A histidine on a strand of V-type ATP synthase subunit F from Desulfurococcus marks the site studied here, with helices nearby offering both nonpolar and charged side chains. The binder is a nanobody, numbered sequentially along its chain rather than by an antibody scheme.

Target sequence: MRKGRVLVIGDEYLALIGAAGGAHSIVYHNCGETTGKLREVASDYAVLITYKDILSECREILSLIDEEKTLIVELEKPREVSEARVREYYTEIARRYLGMEIPV

Starting nanobody: QVQLVESGGGVVQPGRSLRLSCAASGFTFNNGQMGWYRQAPGKQRELVASILLFTGGTNYADSVKGRFTISRDNSKNTMYLQMNSLKPEDTAVYYCATSPLIGPLSESDYHWGQGTQVTVSS

Predicted complex (target, then binder):
Amino acid sequence: MRKGRVLVIGDEYLALIGAAGGAHSIVYHNCGETTGKLREVASDYAVLITYKDILSECREILSLIDEEKTLIVELEKPREVSEARVREYYTEIARRYLGMEIPV
Amino acid sequence: QVQLVESGGGVVQPGRSLRLSCAASGFTFNNGQMGWYRQAPGKQRELVASILLFTGGTNYADSVKGRFTISRDNSKNTMYLQMNSLKPEDTAVYYCATSPLIGPLSESDYHWGQGTQVTVSS
């Protein structure tokens, strides 16, 4: 399905943005919880959007995803920067990968 | 494995109140999405109320706004639906539903309870 073809795995902020853009989303808390959720989900996703740090902590996610069928987008999590820089970062993610505008 | 058990249904007169409970196991109430759906005889199942578990953000069908309130108690892994000012058109089987996903979901994205009957009649 077009709306179910993007999966977002991220912190609360990234997951909410993904959901608002029509993606399925999982909020990442730890590897065991997340992989358990992935096994519950029918997994015909064209794109997985997640953080590099998440994949480093939980490489098992990759074993649950068919990397030949699913493009994996690995993002850098924004750091200490101002609230405006964080907003700009997520606005760009939403525009580039989800086709949406996020109000500033 | 996720299990959902609804309770609190019954037969009541119009204008009265009921509180439905959904006890969950195998599912953590700090993540994902839960909601109440209902299905009247001969009708499609429809959303009544939903809640995003980590924000507490709620959504209601127009037909129940101001009368129904969704809430939860994370310490008991239980979701509630307070139904006030009940009307005959609220008569339906009420289902608890949960998903590890957030976003636009279809029925196949949820785990469903068995349902509890609510009948509002004089």

All structures and binding effects here come from computation, not measurement. Each design makes replacements in the template, meaning the best nanobody so far, and is compared with it. Replaced residues always belong to the binder.

## Design 1: Positions 100 and 102

Problem: In CDR3, Pro100 rests against target Lys37 and Glu40. Ile102 touches target Ala15, Ala19 and Ser25, and shares a backbone hydrogen bond with Ser25. Do Pro100→Ser and Ile102→Gly do anything to binding at all?

Solution: Yes, they greatly weaken predicted binding, and no reliable pose emerges. Glycine may sacrifice packing and loosen the backbone, but its effect cannot be separated from serine's.

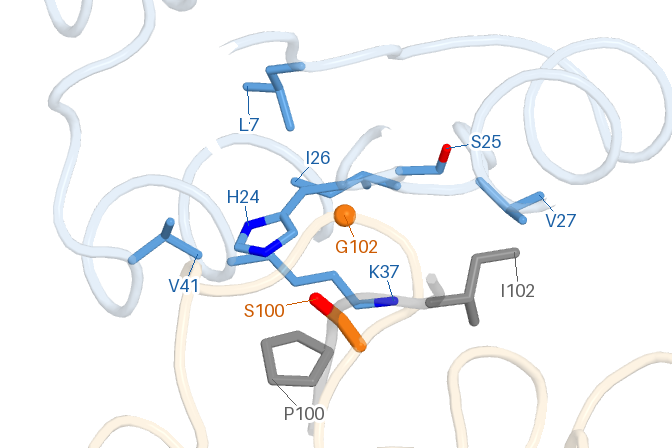
Pro100→Ser and Ile102→Gly are overlaid on the template's pose, with old side chains gray, new ones orange and target residues, including Ser25 and Lys37, blue. Each close-up shows one of several predicted models, with close polar atoms joined by dashes; the text counts only contacts that most of the models share.

## Design 2: Positions 102 and 104

Problem: Ile102 lies along target Ser25, while Pro104 touches target Gly22 and hydrogen-bonds through its backbone to target His24. Following Ile102→Arg and Pro104→Ala, how does the binder compare with the template?

Solution: It is predicted to bind far worse and cannot be placed with confidence. Arginine probably suits the alanine-lined patch poorly, and losing proline may relax the loop.

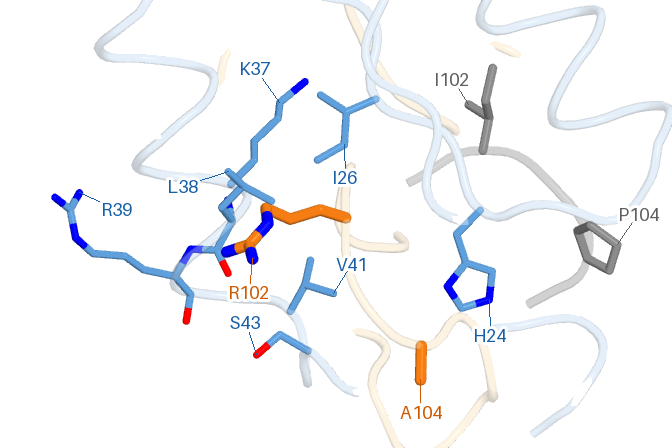
Ile102→Arg and Pro104→Ala are overlaid on the template's pose, with target His24, Ile26 and Val41.

## Design 3: Position 100

Problem: Pro100 contacts Lys37 and Glu40 on a target helix. Would Pro100→Ala disrupt binding?

Solution: No, modelled binding looks undisturbed, and the template stays. Alanine keeps only the Lys37 contact, suggesting that neither the proline ring nor its contact with Glu40 is essential.

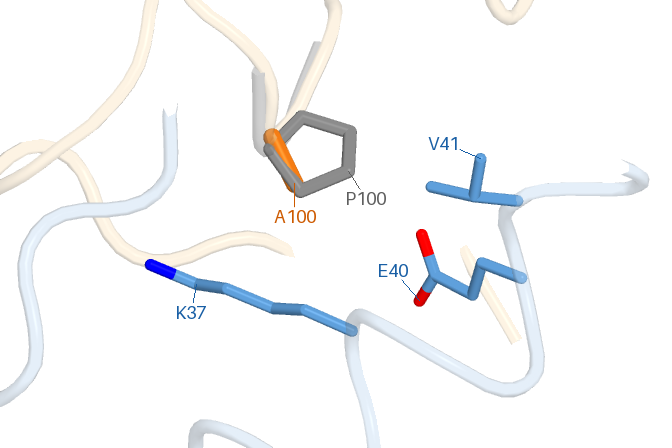
Pro100→Ala appears beside target Lys37, Glu40 and Val41.

## Design 4: Position 101

Problem: Leu101 in CDR3 nestles among target His24, Ile26 and Val41. Might the Leu101→Arg variant be expected to bind more poorly?

Solution: Yes, much poorer binding is expected, with no dependable pose. This lone replacement shows that the position matters, probably because a largely nonpolar patch cannot compensate for burying a charge.

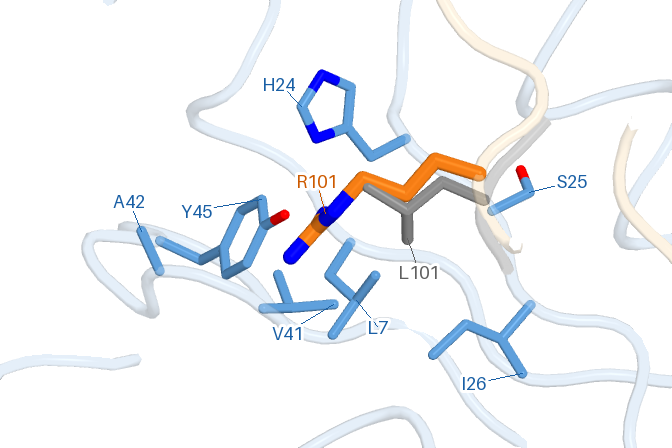
Leu101→Arg is overlaid on the template's pose near target His24, Ile26 and Val41.

## Design 5: Positions 54 and 101

Problem: Phe54 in CDR2 leans on target Glu12 and Leu16, and Leu101 on the patch around target Ile26. Does binding survive Phe54→Ile and Leu101→Phe intact?

Solution: No, predicted binding weakens sharply, leaving the pose uncertain. Both replacements are nonpolar, so shape is the likelier problem: a rigid ring may not fit where leucine does.

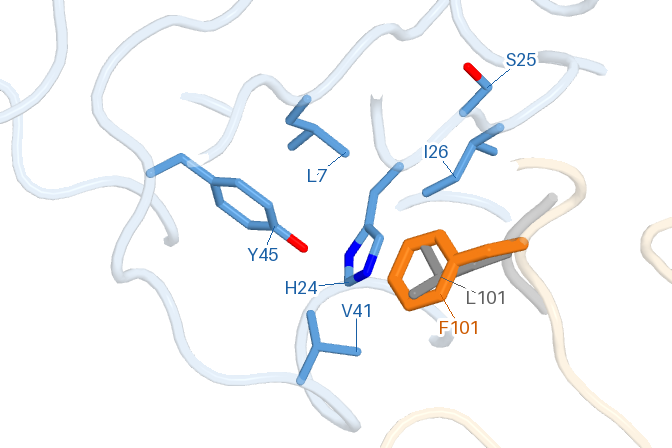
Leu101→Phe is shown with target His24, Ile26 and Val41.

## Design 6: Positions 101 and 103

Problem: Leu101 meets target His24, Ile26 and Val41, while Gly103 only grazes target Ala19 and Ala23. Is binding worse or better with Leu101→Asn and Gly103→Trp?

Solution: Far worse, in a prediction that yields no trustworthy complex. Asparagine may give up nonpolar packing, and tryptophan may crowd the loop.

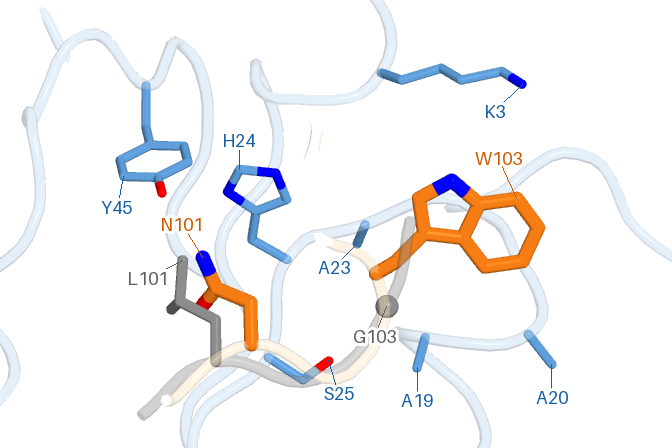
Leu101→Asn and Gly103→Trp are overlaid on the template's pose near target Ala19, Ala23 and His24.

## Design 7: Positions 52 and 102

Problem: Leu52 in CDR2 brushes target Leu16, and Ile102 sits against target Ala15, Ala19 and Ser25. Do Leu52→Ile and Ile102→Trp affect binding at all?

Solution: Yes, computed binding falls steeply, without a settled pose. Tryptophan may be too large for the space between helix and strand, though the milder replacement could contribute.

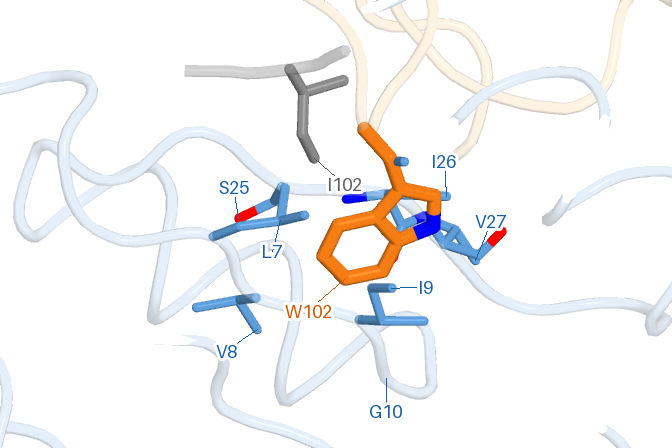
Ile102→Trp is overlaid on the template's pose near target Ser25, Ile26 and Val27.

## Design 8: Position 55

Problem: Thr55 in CDR2 touches target Leu16. Following Thr55→Asn, how does the binder compare with the template?

Solution: It is predicted to bind better and becomes the template. Asn55 makes no lasting target contact, although binder Asn31 in CDR1 gains packing against target Lys37. These contacts do not clearly explain the gain.

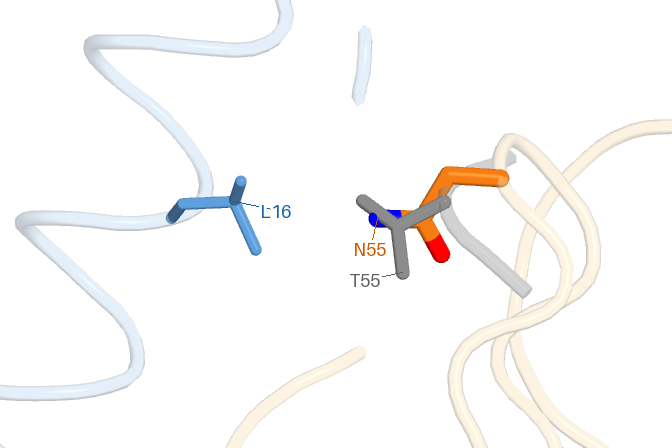
Thr55→Asn appears beside target Leu16.

## Design 9: Positions 33 and 102

Problem: Binder Gln33 in CDR1 has no consistent target partner, whereas Ile102 meets target Ala15, Ala19 and Ser25. Would Gln33→Trp and Ile102→Leu disrupt binding?

Solution: Yes, modelled binding is severely disrupted, and the pose is unresolved. Leucine changes only the branching, so tryptophan's bulk is the more plausible cause, though it is not tested alone.

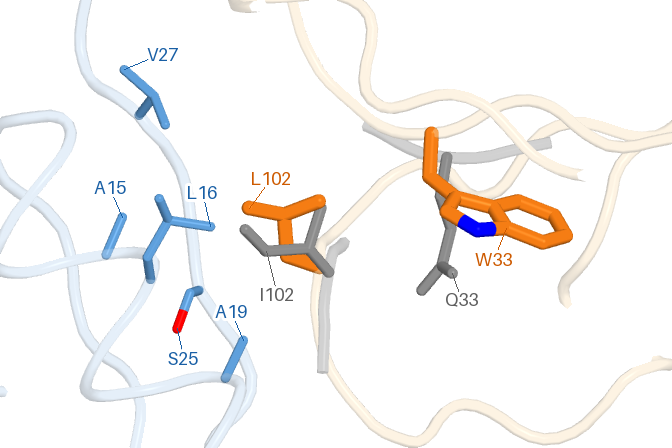
Gln33→Trp and Ile102→Leu are shown with target Ala15, Leu16, Ala19 and Ser25.

## Design 10: Positions 101 and 109

Problem: Leu101 occupies the patch around target Ile26, and Asp109 in CDR3 skims target His24 and Ser43. Might a variant with Leu101→Trp and Asp109→Tyr bind more poorly?

Solution: Yes, far poorer binding is expected, with no convincing placement. This fits a leucine-sized space at position 101, but tyrosine may share the blame.

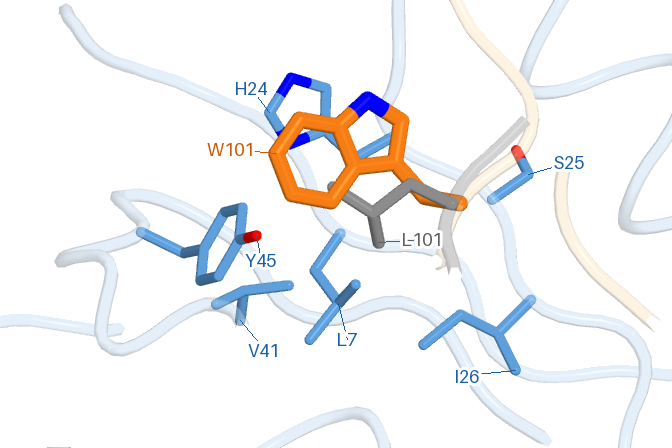
Leu101→Trp appears among target His24, Ile26 and Val41.

## Design 11: Positions 54 and 102

Problem: Phe54 now touches target Glu12, Leu16 and Val27, and Ile102 still meets target Ala15, Ala19 and Ser25. Does binding survive Phe54→Ile and Ile102→Met intact?

Solution: Yes, and it is predicted to improve, so both carry forward. Ile54 keeps the same partners, Met102 contacts target Ala15 and Leu16 while retaining the Ser25 backbone bond, and binder Asn31 gains packing against target Val27. Flexible methionine may fit the helix well, but neither replacement earns sole credit. Tolerance of Ile54 here points to Phe101 as the trouble in design 5.

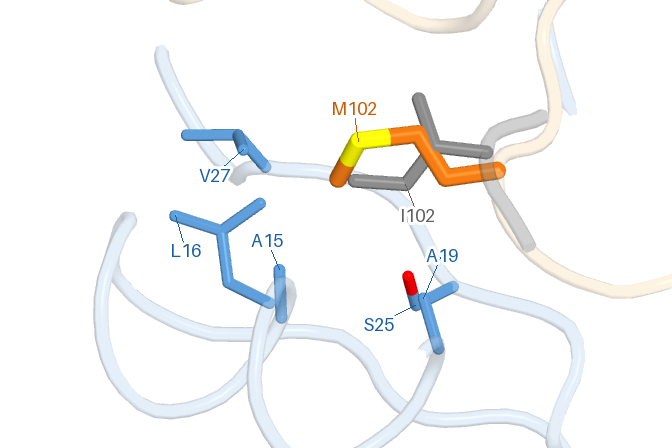
Ile102→Met is shown with target Ala15, Leu16 and Ser25.

## Design 12: Positions 100 and 102

Problem: Pro100 lies against target Lys37 and Glu40, and Met102 against target Ala15 and Leu16. Is binding worse or better with Pro100→Leu and Met102→Leu?

Solution: Better, by prediction, and both enter the template. Leu100 reaches target Ile26, Glu33 and Lys37, while Leu102 keeps only the backbone bond to target Ser25. Binder Asn31 shifts its packing from target Val27 and Lys37 to His29 and Glu33, and takes over from binder Asn30 in hydrogen-bonding to Glu33. Leu100 may help by bridging strand and helix, though its effect is not isolated.

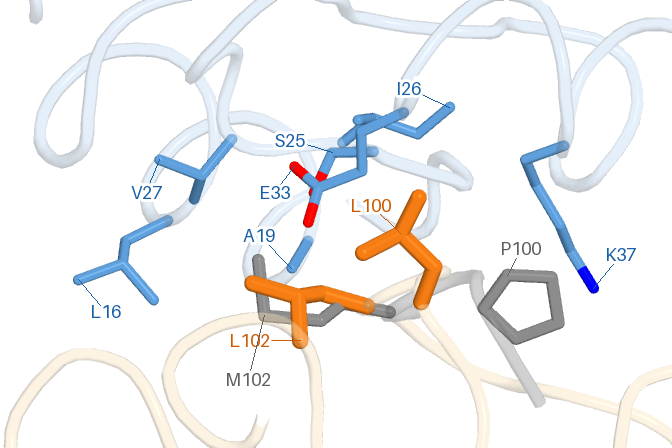
Pro100→Leu and Met102→Leu appear with target Ser25, Ile26, Glu33 and Lys37.

## Design 13: Positions 54 and 105

Problem: Ile54 contacts target Glu12, and Leu105 in CDR3 rests on target His24. Do Ile54→Lys and Leu105→His do anything to binding?

Solution: Yes, they weaken predicted binding greatly, and no reliable pose remains. Lysine could in principle pair with Glu12, but lost nonpolar packing at either position may outweigh that attraction.

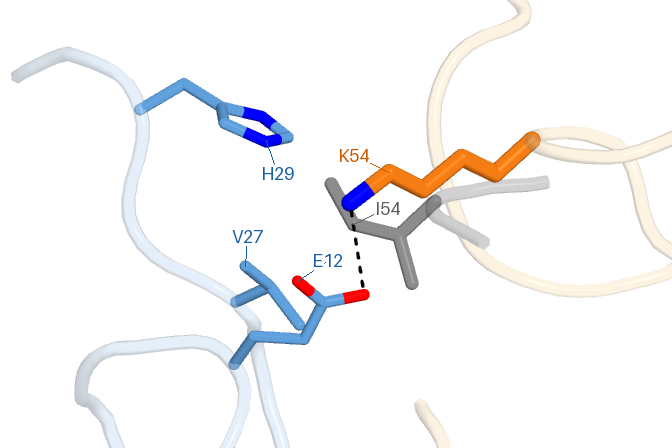
Ile54→Lys is shown near target Glu12, Val27 and His29.

## Design 14: Positions 52 and 104

Problem: Leu52 lightly touches target Leu16, and Pro104 engages target Gly22 and His24. Following Leu52→Asn and Pro104→Arg, how does the binder compare with the template?

Solution: It is predicted to bind worse. Both new residues keep the old contacts, but binder Asn30 and Asn31 revert to their arrangement before design 12. Losing proline's rigidity is a possible cause; the local contacts offer no explanation.

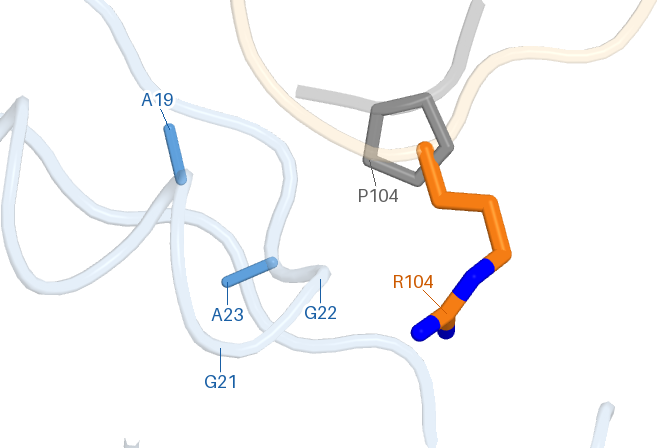
Pro104→Arg appears beside target Gly21, Gly22 and Ala23.

## Design 15: Positions 56 and 100

Problem: Gly56 in CDR2 has no stable target contact, while Leu100 spans target Ile26, Glu33 and Lys37. Would Gly56→Asn and Leu100→Ser disrupt binding?

Solution: Yes, computed binding is badly disrupted. Asn56 finds no partner, and Ser100 touches only Lys37. Despite some added packing elsewhere, the hydrogen bonds from binder Asn31 to target Glu33 and from binder Asn55 to target Glu12, both present in the template, disappear. Serine is probably too short to bridge strand and helix.

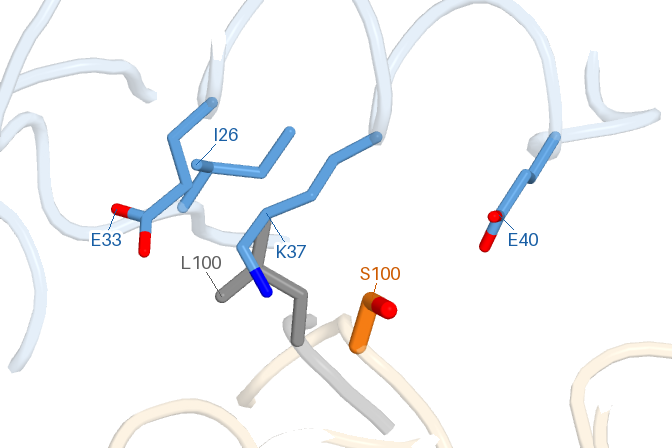
Leu100→Ser is shown with target Ile26, Glu33 and Lys37.

## Design 16: Positions 33 and 100

Problem: Binder Gln33 lacks a steady partner, and Leu100 contacts target Ile26, Glu33 and Lys37. Might a variant with Gln33→Trp and Leu100→Pro bind more poorly?

Solution: Yes, much poorer binding is expected, with the pose undetermined. Earlier templates tolerate Pro100, so suspicion falls on tryptophan, as in design 9. However, both designs also pair Pro100 with Leu102, which could itself be unfavorable.

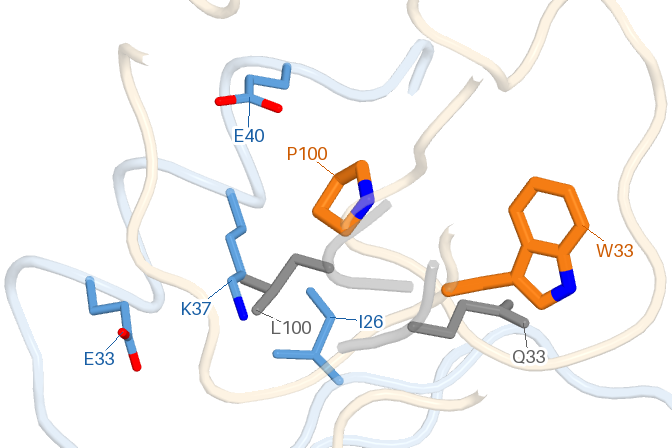
Gln33→Trp and Leu100→Pro appear with target Ile26, Glu33 and Lys37.

## Design 17: Positions 30 and 105

Problem: Asn30 in CDR1 grazes target His29 and Glu33, and Leu105 leans on target His24. Does binding survive Asn30→Tyr and Leu105→Ser intact?

Solution: No, predicted binding drops sharply, with no credible pose. As in design 13, a polar residue at 105 may lose useful packing against His24, though the accompanying replacement could also matter.

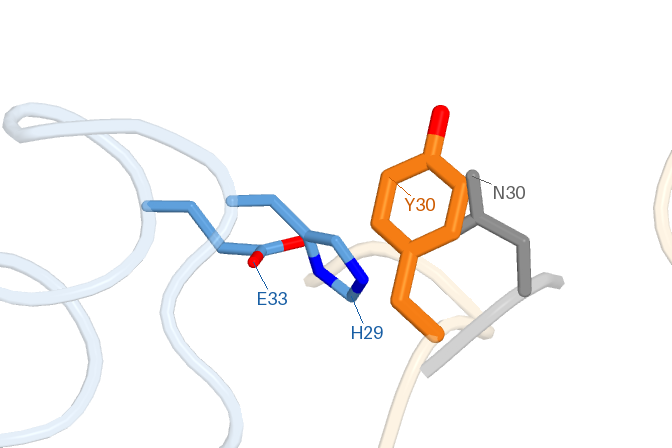
Asn30→Tyr is shown beside target His29 and Glu33.

## Design 18: Positions 52 and 109

Problem: Leu52 just reaches target Leu16, and Asp109 brushes target His24 and Lys37. Is binding worse or better with Leu52→Lys and Asp109→Tyr?

Solution: Far worse, as modelled. Lys52 still only skims Leu16, while Tyr109 lies against target His24 and Val41 and hydrogen-bonds to target Ser43. The pose shifts, however, and binder Asn31 and Asn55 lose their bonds to target Glu33 and Glu12. New contacts in one place may come at the expense of the fit elsewhere.

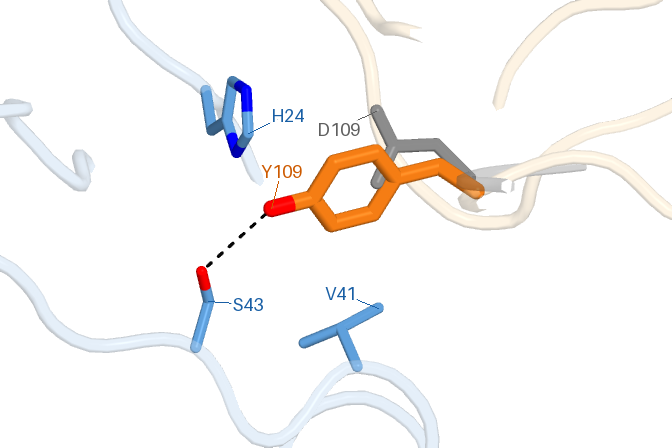
Asp109→Tyr appears with target His24, Val41 and Ser43.

## What the target favors

Design 12 is the best overall, with far better predicted binding than the start and a confidently modelled interface. It carries Phe54→Ile, Thr55→Asn, Pro100→Leu and Ile102→Leu.

Final nanobody: QVQLVESGGGVVQPGRSLRLSCAASGFTFNNGQMGWYRQAPGKQRELVASILLINGGTNYADSVKGRFTISRDNSKNTMYLQMNSLKPEDTAVYYCATSLLLGPLSESDYHWGQGTQVTVSS

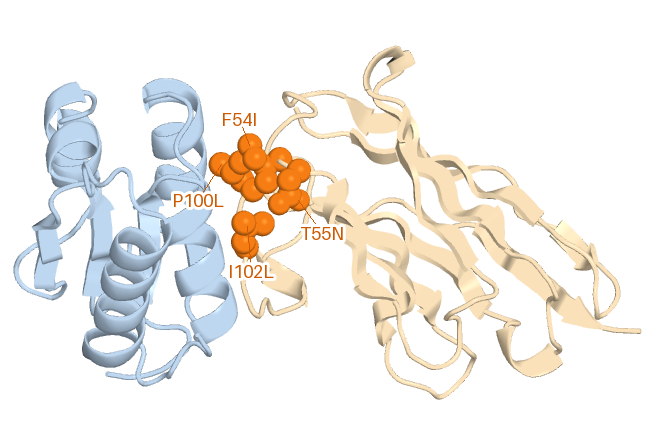
The whole final complex shows the target in pale blue and the binder in pale orange, with side chains that differ from the start as orange spheres.

The predictions favor a CDR3 that lays medium-sized nonpolar side chains along the target strand. Binder Leu100 bridges target Ile26 and the neighboring helix, Leu101 covers target His24 and Ile26, and Pro104 and Leu105 also engage that histidine. Position 102 holds a backbone bond to target Ser25 with isoleucine, methionine or leucine. Around this core, binder Asn31 hydrogen-bonds to target Glu33 and the Val27 backbone, while Ile54 and Asn55 offer target Glu12 packing and a hydrogen bond, respectively.

The predictions disfavor charged, polar or aromatic residues at binder position 101; glycine, arginine or tryptophan at 102; serine at 100; loss of Pro104; polar residues at 105; tryptophan at 33; and tyrosine at 109. Only arginine at 101 is tested alone, so the other cautions are inferences from paired replacements.